# Shaping a minibinder against a helix and strand edge of 3-dehydroquinate dehydratase

The target is bacterial 3-dehydroquinate dehydratase, an enzyme of the shikimate pathway. The site is a surface helix and the strand that follows it, and the binder is a 91-residue miniprotein that approaches with its β-sheet.

Target sequence: MKILVVNGPNLNLLGTREPEIYGTVSMEELKGMIAGRALQIGAEVEFFQSNQEGEIIDFIHRYRDADGMIINPAALTHTSFAIRDAISAVDMTAVEVHLSNIHSREEFRRISLIAPVCIGQISGFGIGSYFLGLEALVNHLGKGNTPGVGNV

Starting binder: GEARATLARDGDEKTVEVDDVEAEFRRDGDRVTATVEVEDDDTGEIDRDTAVLYLKNPQRFFQLGNAVITVAMRLDAKTGEAEVLVYAARR

In silico complex, binder last:
């Protein structure tokens, strides 16, 4: 099982700015934690971070054979029809994640252009949003591979 | 970066390297001893630490020199093999 972990603009600075909002864990520490958790559940992860919309789109296209994706689009959450369309075009199974609760911040942050093409959104649990997203994604993909999906 | 290895049998030992961090994994039953080393770029000194990984504590984080390191293990229920991982980055 191969899972993409995609981070949008400025997330390369995680752990060094606005620690009351985003915490003190660096992006490299977070990647290590995600990789260790993915090993536990039998998944492989591919990490990508970019400040550029087009690079994120190209990454999604390049790795379209992945089983799923966790995406924190950062500010592009609220503006990028292009990322939304890329997810839809390659039929990527995606979970949108955010460190902060985007619904408790500025009003313009309450609308996600990405969420409608994702299986769900997890917002406001700090780095925990990524681990919850990974669990949600793996559980969803297991249901899709299990005969009798919807038979609980 | 990330590297993985498989310790198929009790007593197996594998060494992997990623981003100039060396990780040695040694299997002892359902446990894996992970030893990590990194050379300090400024002094040439070797920083080294070790951890024992097992089912209830399957991963460990290190900060050695300028490196951030995660080691982890999993026992594959189908094969009985131990799969190990090192993730490392310089900051």

All the structures here are models, and whether a change strengthens, weakens or preserves binding is decided by computation, without measurement.

## The strand edge

The first variant is R4→Y/E83→I. Binder R4 hydrogen-bonds to the backbone of target A43, and binder E83 lies against target L39. The prediction is favorable, and this becomes the best design so far. Y4 packs on target E44 and hydrogen-bonds to the V45 backbone, while I83 keeps the L39 contact. Removing a carboxylate from beside a leucine plausibly helps, though either change could be responsible.

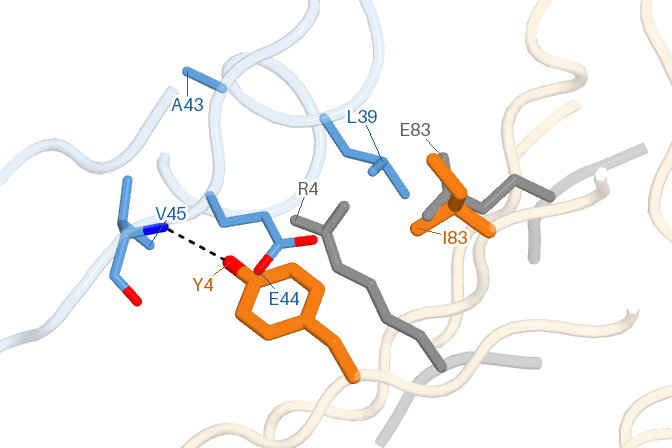
R4→Y/E83→I beside target L39, A43, E44 and V45, with old side chains gray, new ones orange and target residues blue. In every panel, a dashed line is a polar contact in that particular model; the text goes by what most predictions agree on, which may be fewer bonds.

Y4→E/F61→W replaces that tyrosine and a phenylalanine with no steady target contact. The pair produces a large loss in predicted binding. W61 reaches target E29, but E4 only grazes L39. Losing the hold on the strand, and bringing an acid near target E44, probably both hurt.

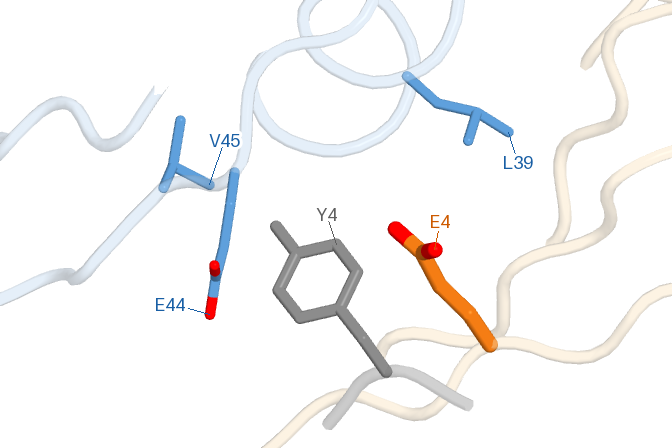
Y4→E with target L39, E44 and V45.

Y4→P/L85→Y changes the same tyrosine and the leucine resting on target A35. When you put these in, predicted affinity falls sharply, and no reliable bound pose emerges. Proline suits a strand poorly, and tyrosine may be too big against the helix.

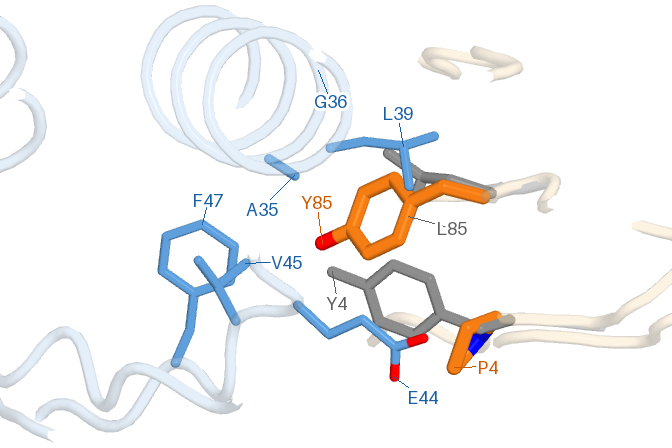
L85→Y/Y4→P laid onto the earlier design's pose, with target A35, L39, E44 and V45.

## The helix face and its margins

In Q59→N/V68→N/A72→L/Y87→F, binder Q59 skims target G36 and R37, and A72 skims G36, L39 and Q40. Binder V68 packs on target E28, and Y87 covers E28, K31, G32 and F47. The computed effect is strongly unfavorable, and the binder finds no settled placement. Glycines leave the helix face flat, so leucine at 72 may prop the surfaces apart.

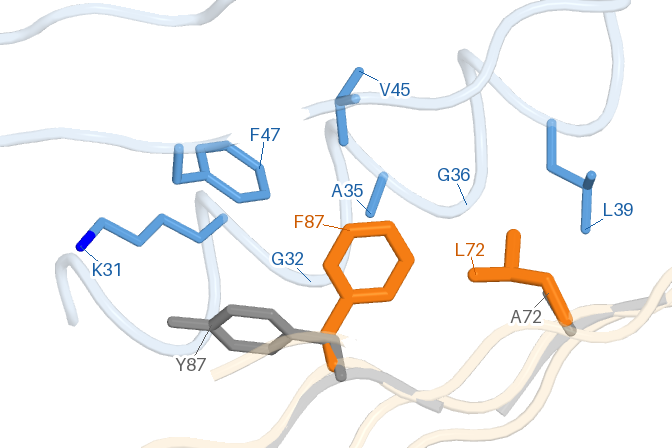
Y87→F/A72→L laid onto the earlier design's pose, with target K31, G32, G36, L39 and F47.

E2→R/P58→F replaces an acid close to target E46 and a proline packed on target Q40. There is essentially no net change in predicted binding, and the variant is not kept. R2 hydrogen-bonds to the target V45 backbone and packs on F47, while F58 touches R37 and Q40. However, binder Y4 loses its strand contacts and M73 its backbone hydrogen bond to target Q40, so gains and losses seem to cancel.

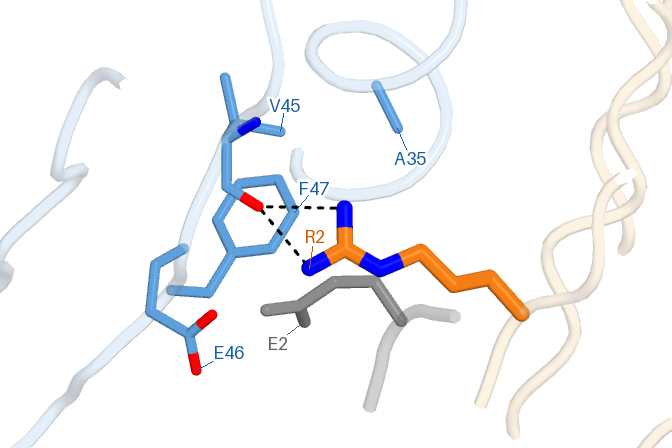
E2→R with target V45, E46 and F47.

Y4→W/V68→A/R74→W/L85→F alters the residues on the strand edge, on target E28 and on A35, plus an arginine lying across target L39, Q40 and G42. Modelled affinity drops steeply, with no trustworthy pose. The larger rings could crowd the interface, but no single cause can be picked out.

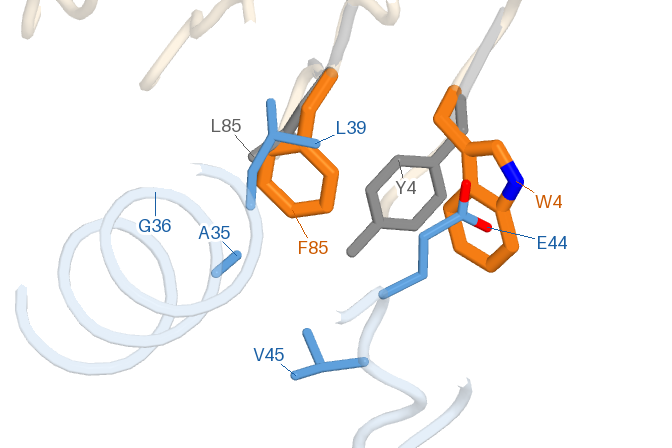
Y4→W/L85→F laid onto the earlier design's pose, with target A35, L39, E44 and V45.

P58→S/T70→Q/A72→N/Y87→H changes the proline on target Q40, the threonine on G32, the alanine near G36 and the broadly packed tyrosine. The prediction is very unfavorable, and the docking is uncertain. Larger polar groups at 70 and 72 may lack both room and partners over the glycines.

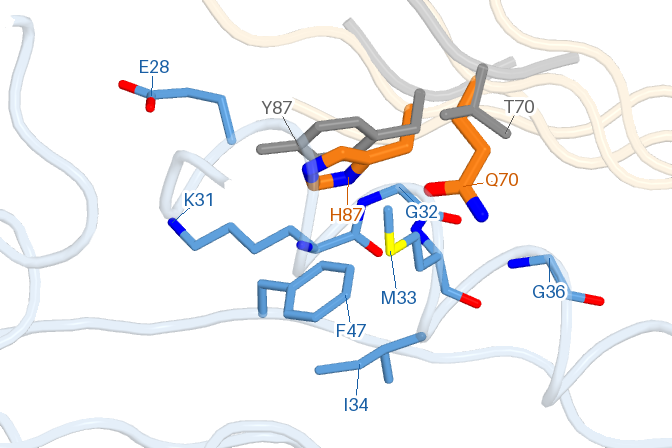
Y87→H/T70→Q laid onto the earlier design's pose, with target E28, K31, G32, G36 and F47.

E2→N/Y4→N/A72→R/R91→K takes in the acid near target E46, the tyrosine on the strand, that same alanine and a terminal arginine with no steady contact. These produce a large computed loss and no convincing complex. The missing ring at 4 and the added bulk at 72 are both plausible causes.

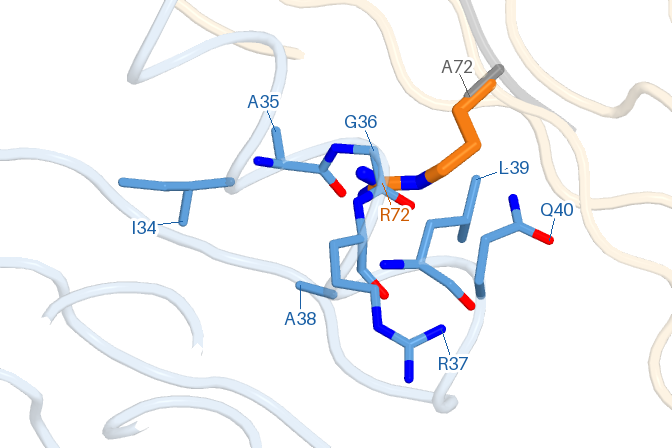
A72→R laid onto the earlier design's pose, with target A35, G36, L39 and Q40.

In M73→L/Y87→W, binder M73 hydrogen-bonds through its backbone to target Q40, and Y87 spans E28 to F47 as before. Predicted affinity falls. W87 keeps target K31, G32 and F47 but gives up E28, and L73 only brushes L39 and Q40. The hydrogen bonds from binder 73 and Y4 both disappear, which suggests the sheet has shifted.

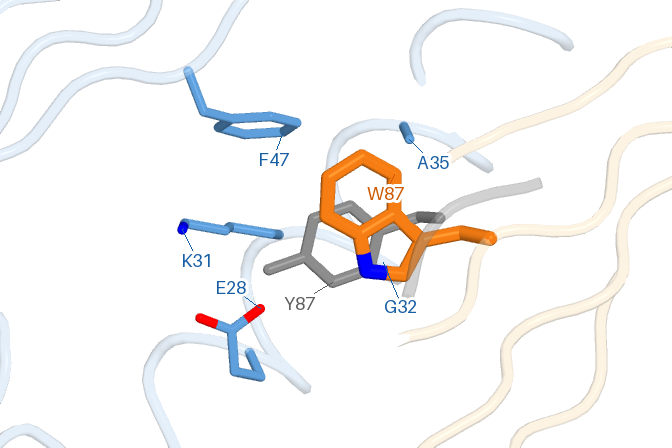
Y87→W with target E28, K31, G32 and F47.

## The end of the helix and the adjoining strand

Q59→N/I83→K replaces the glutamine skimming target G36 and R37 and the isoleucine on L39. The computed effect is favorable, and this is now the best design so far. N59 packs on target G36 and hydrogen-bonds to Q40, while K83 hardly touches L39. The shorter amide seems to fit the helix better, which suggests that the earlier variant containing it suffered from its other changes.

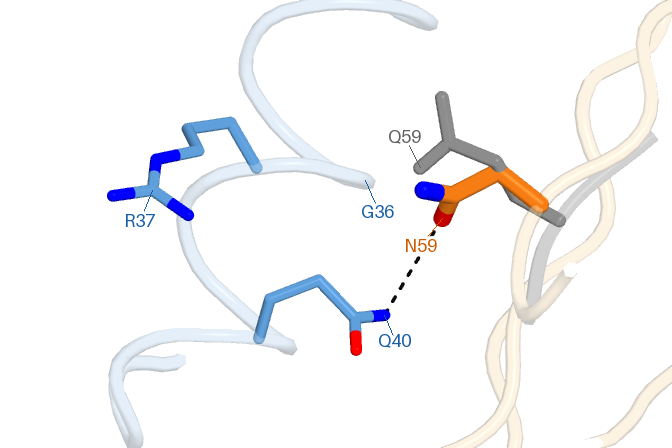
Q59→N with target G36, R37 and Q40.

Y4→R/D47→E swaps the tyrosine on target E44 and V45 for the original arginine, and lengthens a binder aspartate with no steady contact. The result is a loss in predicted binding. R4 still packs on target E44 but hydrogen-bonds to A43 instead of V45. Binder N59 leaves target G36, although L85 gains L39 and Y87 a hydrogen bond to E28. Since binder E47 also has no steady contact, position 4 is the likelier cause.

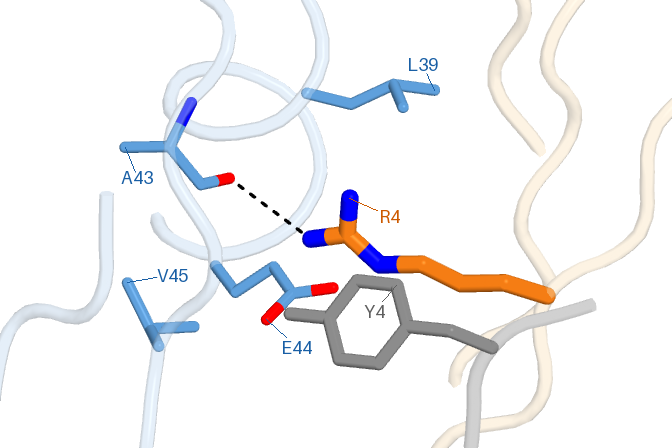
Y4→R with target L39, A43, E44 and V45.

For F61→E/K83→R/A89→V/R91→Y, binder F61 by now packs on target E29, K83 grazes L39, A89 packs on E28, and R91 brushes S26 and E29. Modelled affinity falls a long way. R83 packs on target L39 and forms a salt bridge with E44, and V89 keeps E28. But E61 sits close to target E29, Y91 has no steady contact, and N59 loses G36. Repulsion at 61 probably contributes.

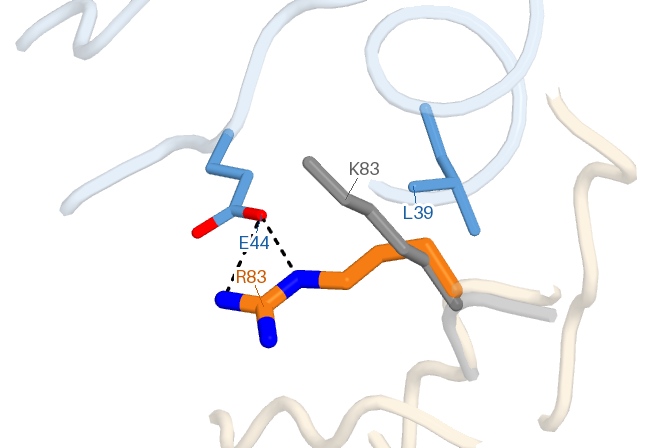
K83→R with target L39 and E44.

## Across the binder's sheet

E2→L/V68→T/A72→L/A89→S changes the acid near target E46, the valine on E28 and E29, and the alanines near G36 and on E28. The prediction is strongly unfavorable, with no dependable pose. Enlarging 72 is again a suspect, as is losing the valine.

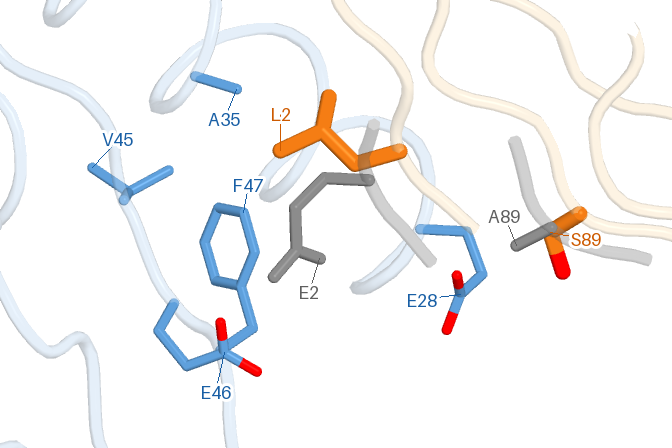
E2→L/A89→S laid onto the earlier design's pose, with target E28, V45, E46 and F47.

M73→Q/L85→Y replaces the methionine whose backbone binds target Q40 and the leucine on A35. It produces a large loss in expected binding, and the binder has no clear placement. Every aromatic tried at 85 has accompanied this result, pointing to limited room, though none was tried alone.

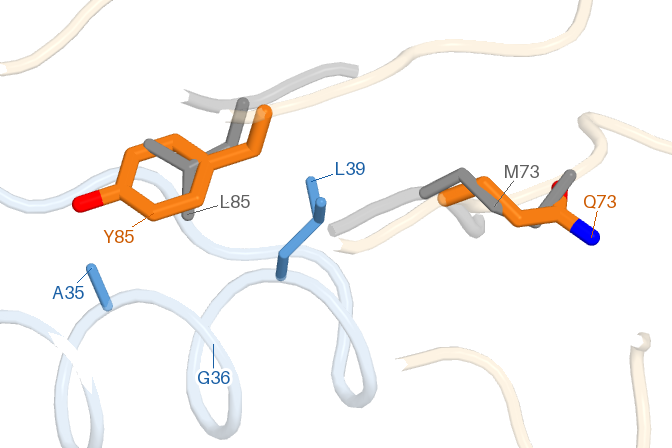
L85→Y/M73→Q laid onto the earlier design's pose, with target A35, G36 and L39.

E2→V/A3→D/F61→Y/L75→I changes the acid near target E46, the phenylalanine on E29 and two residues without steady contacts. Predicted affinity rises, and the changes are kept. V2 packs on target V45 and F47, and Y61 on G32 and M33, while D3 and I75 still make no steady contact. Binder T70 gains a hydrogen bond to the target G32 backbone, and K83 now packs on L39 and forms a salt bridge with E44. Trading repulsion for hydrophobic packing at 2 is an attractive explanation, but the credit cannot be divided.

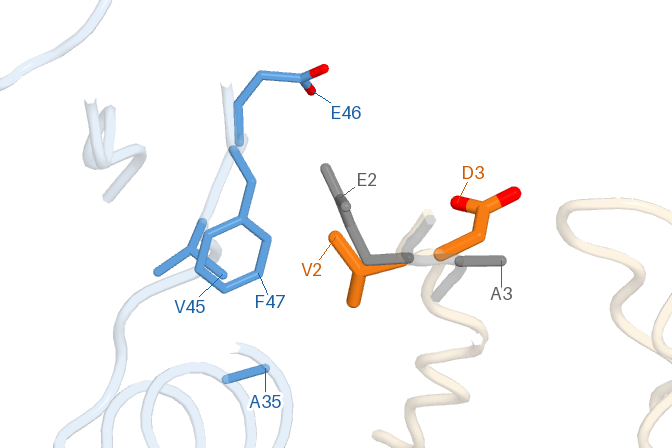
E2→V/A3→D with target A35, V45, E46 and F47.

## What the target wants

That last variant is the best overall, with a confidently modelled interface and predicted binding far better than at the start. It carries E2→V/A3→D/R4→Y/Q59→N/F61→Y/L75→I/E83→K.

Final binder: GVDYATLARDGDEKTVEVDDVEAEFRRDGDRVTATVEVEDDDTGEIDRDTAVLYLKNPNRYFQLGNAVITVAMRIDAKTGEAKVLVYAARR

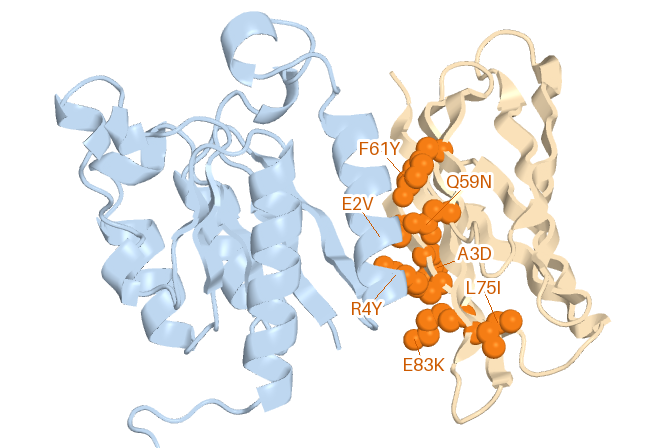
The final complex, with the target pale blue, the binder pale orange and side chains that differ from the start as orange spheres.

Along the target's strand, the predictions favor valine at binder 2 against V45 and F47, tyrosine at 4 on E44 and V45, and lysine at 83, whose chain lies on L39 while its charge meets E44. On the helix they favor asparagine at 59 and the backbone of M73 hydrogen-bonding to target Q40, with tyrosines at 61 and 87 near target G32. Binder V68, T70, A72, R74 and L85 are best left as a close-fitting surface.

The predictions disfavor acids facing target E29, E44 or E46, anything larger than alanine at 72, aromatics at 85, and replacing Y4 or Y87. Because every variant combines changes, these preferences remain inferences.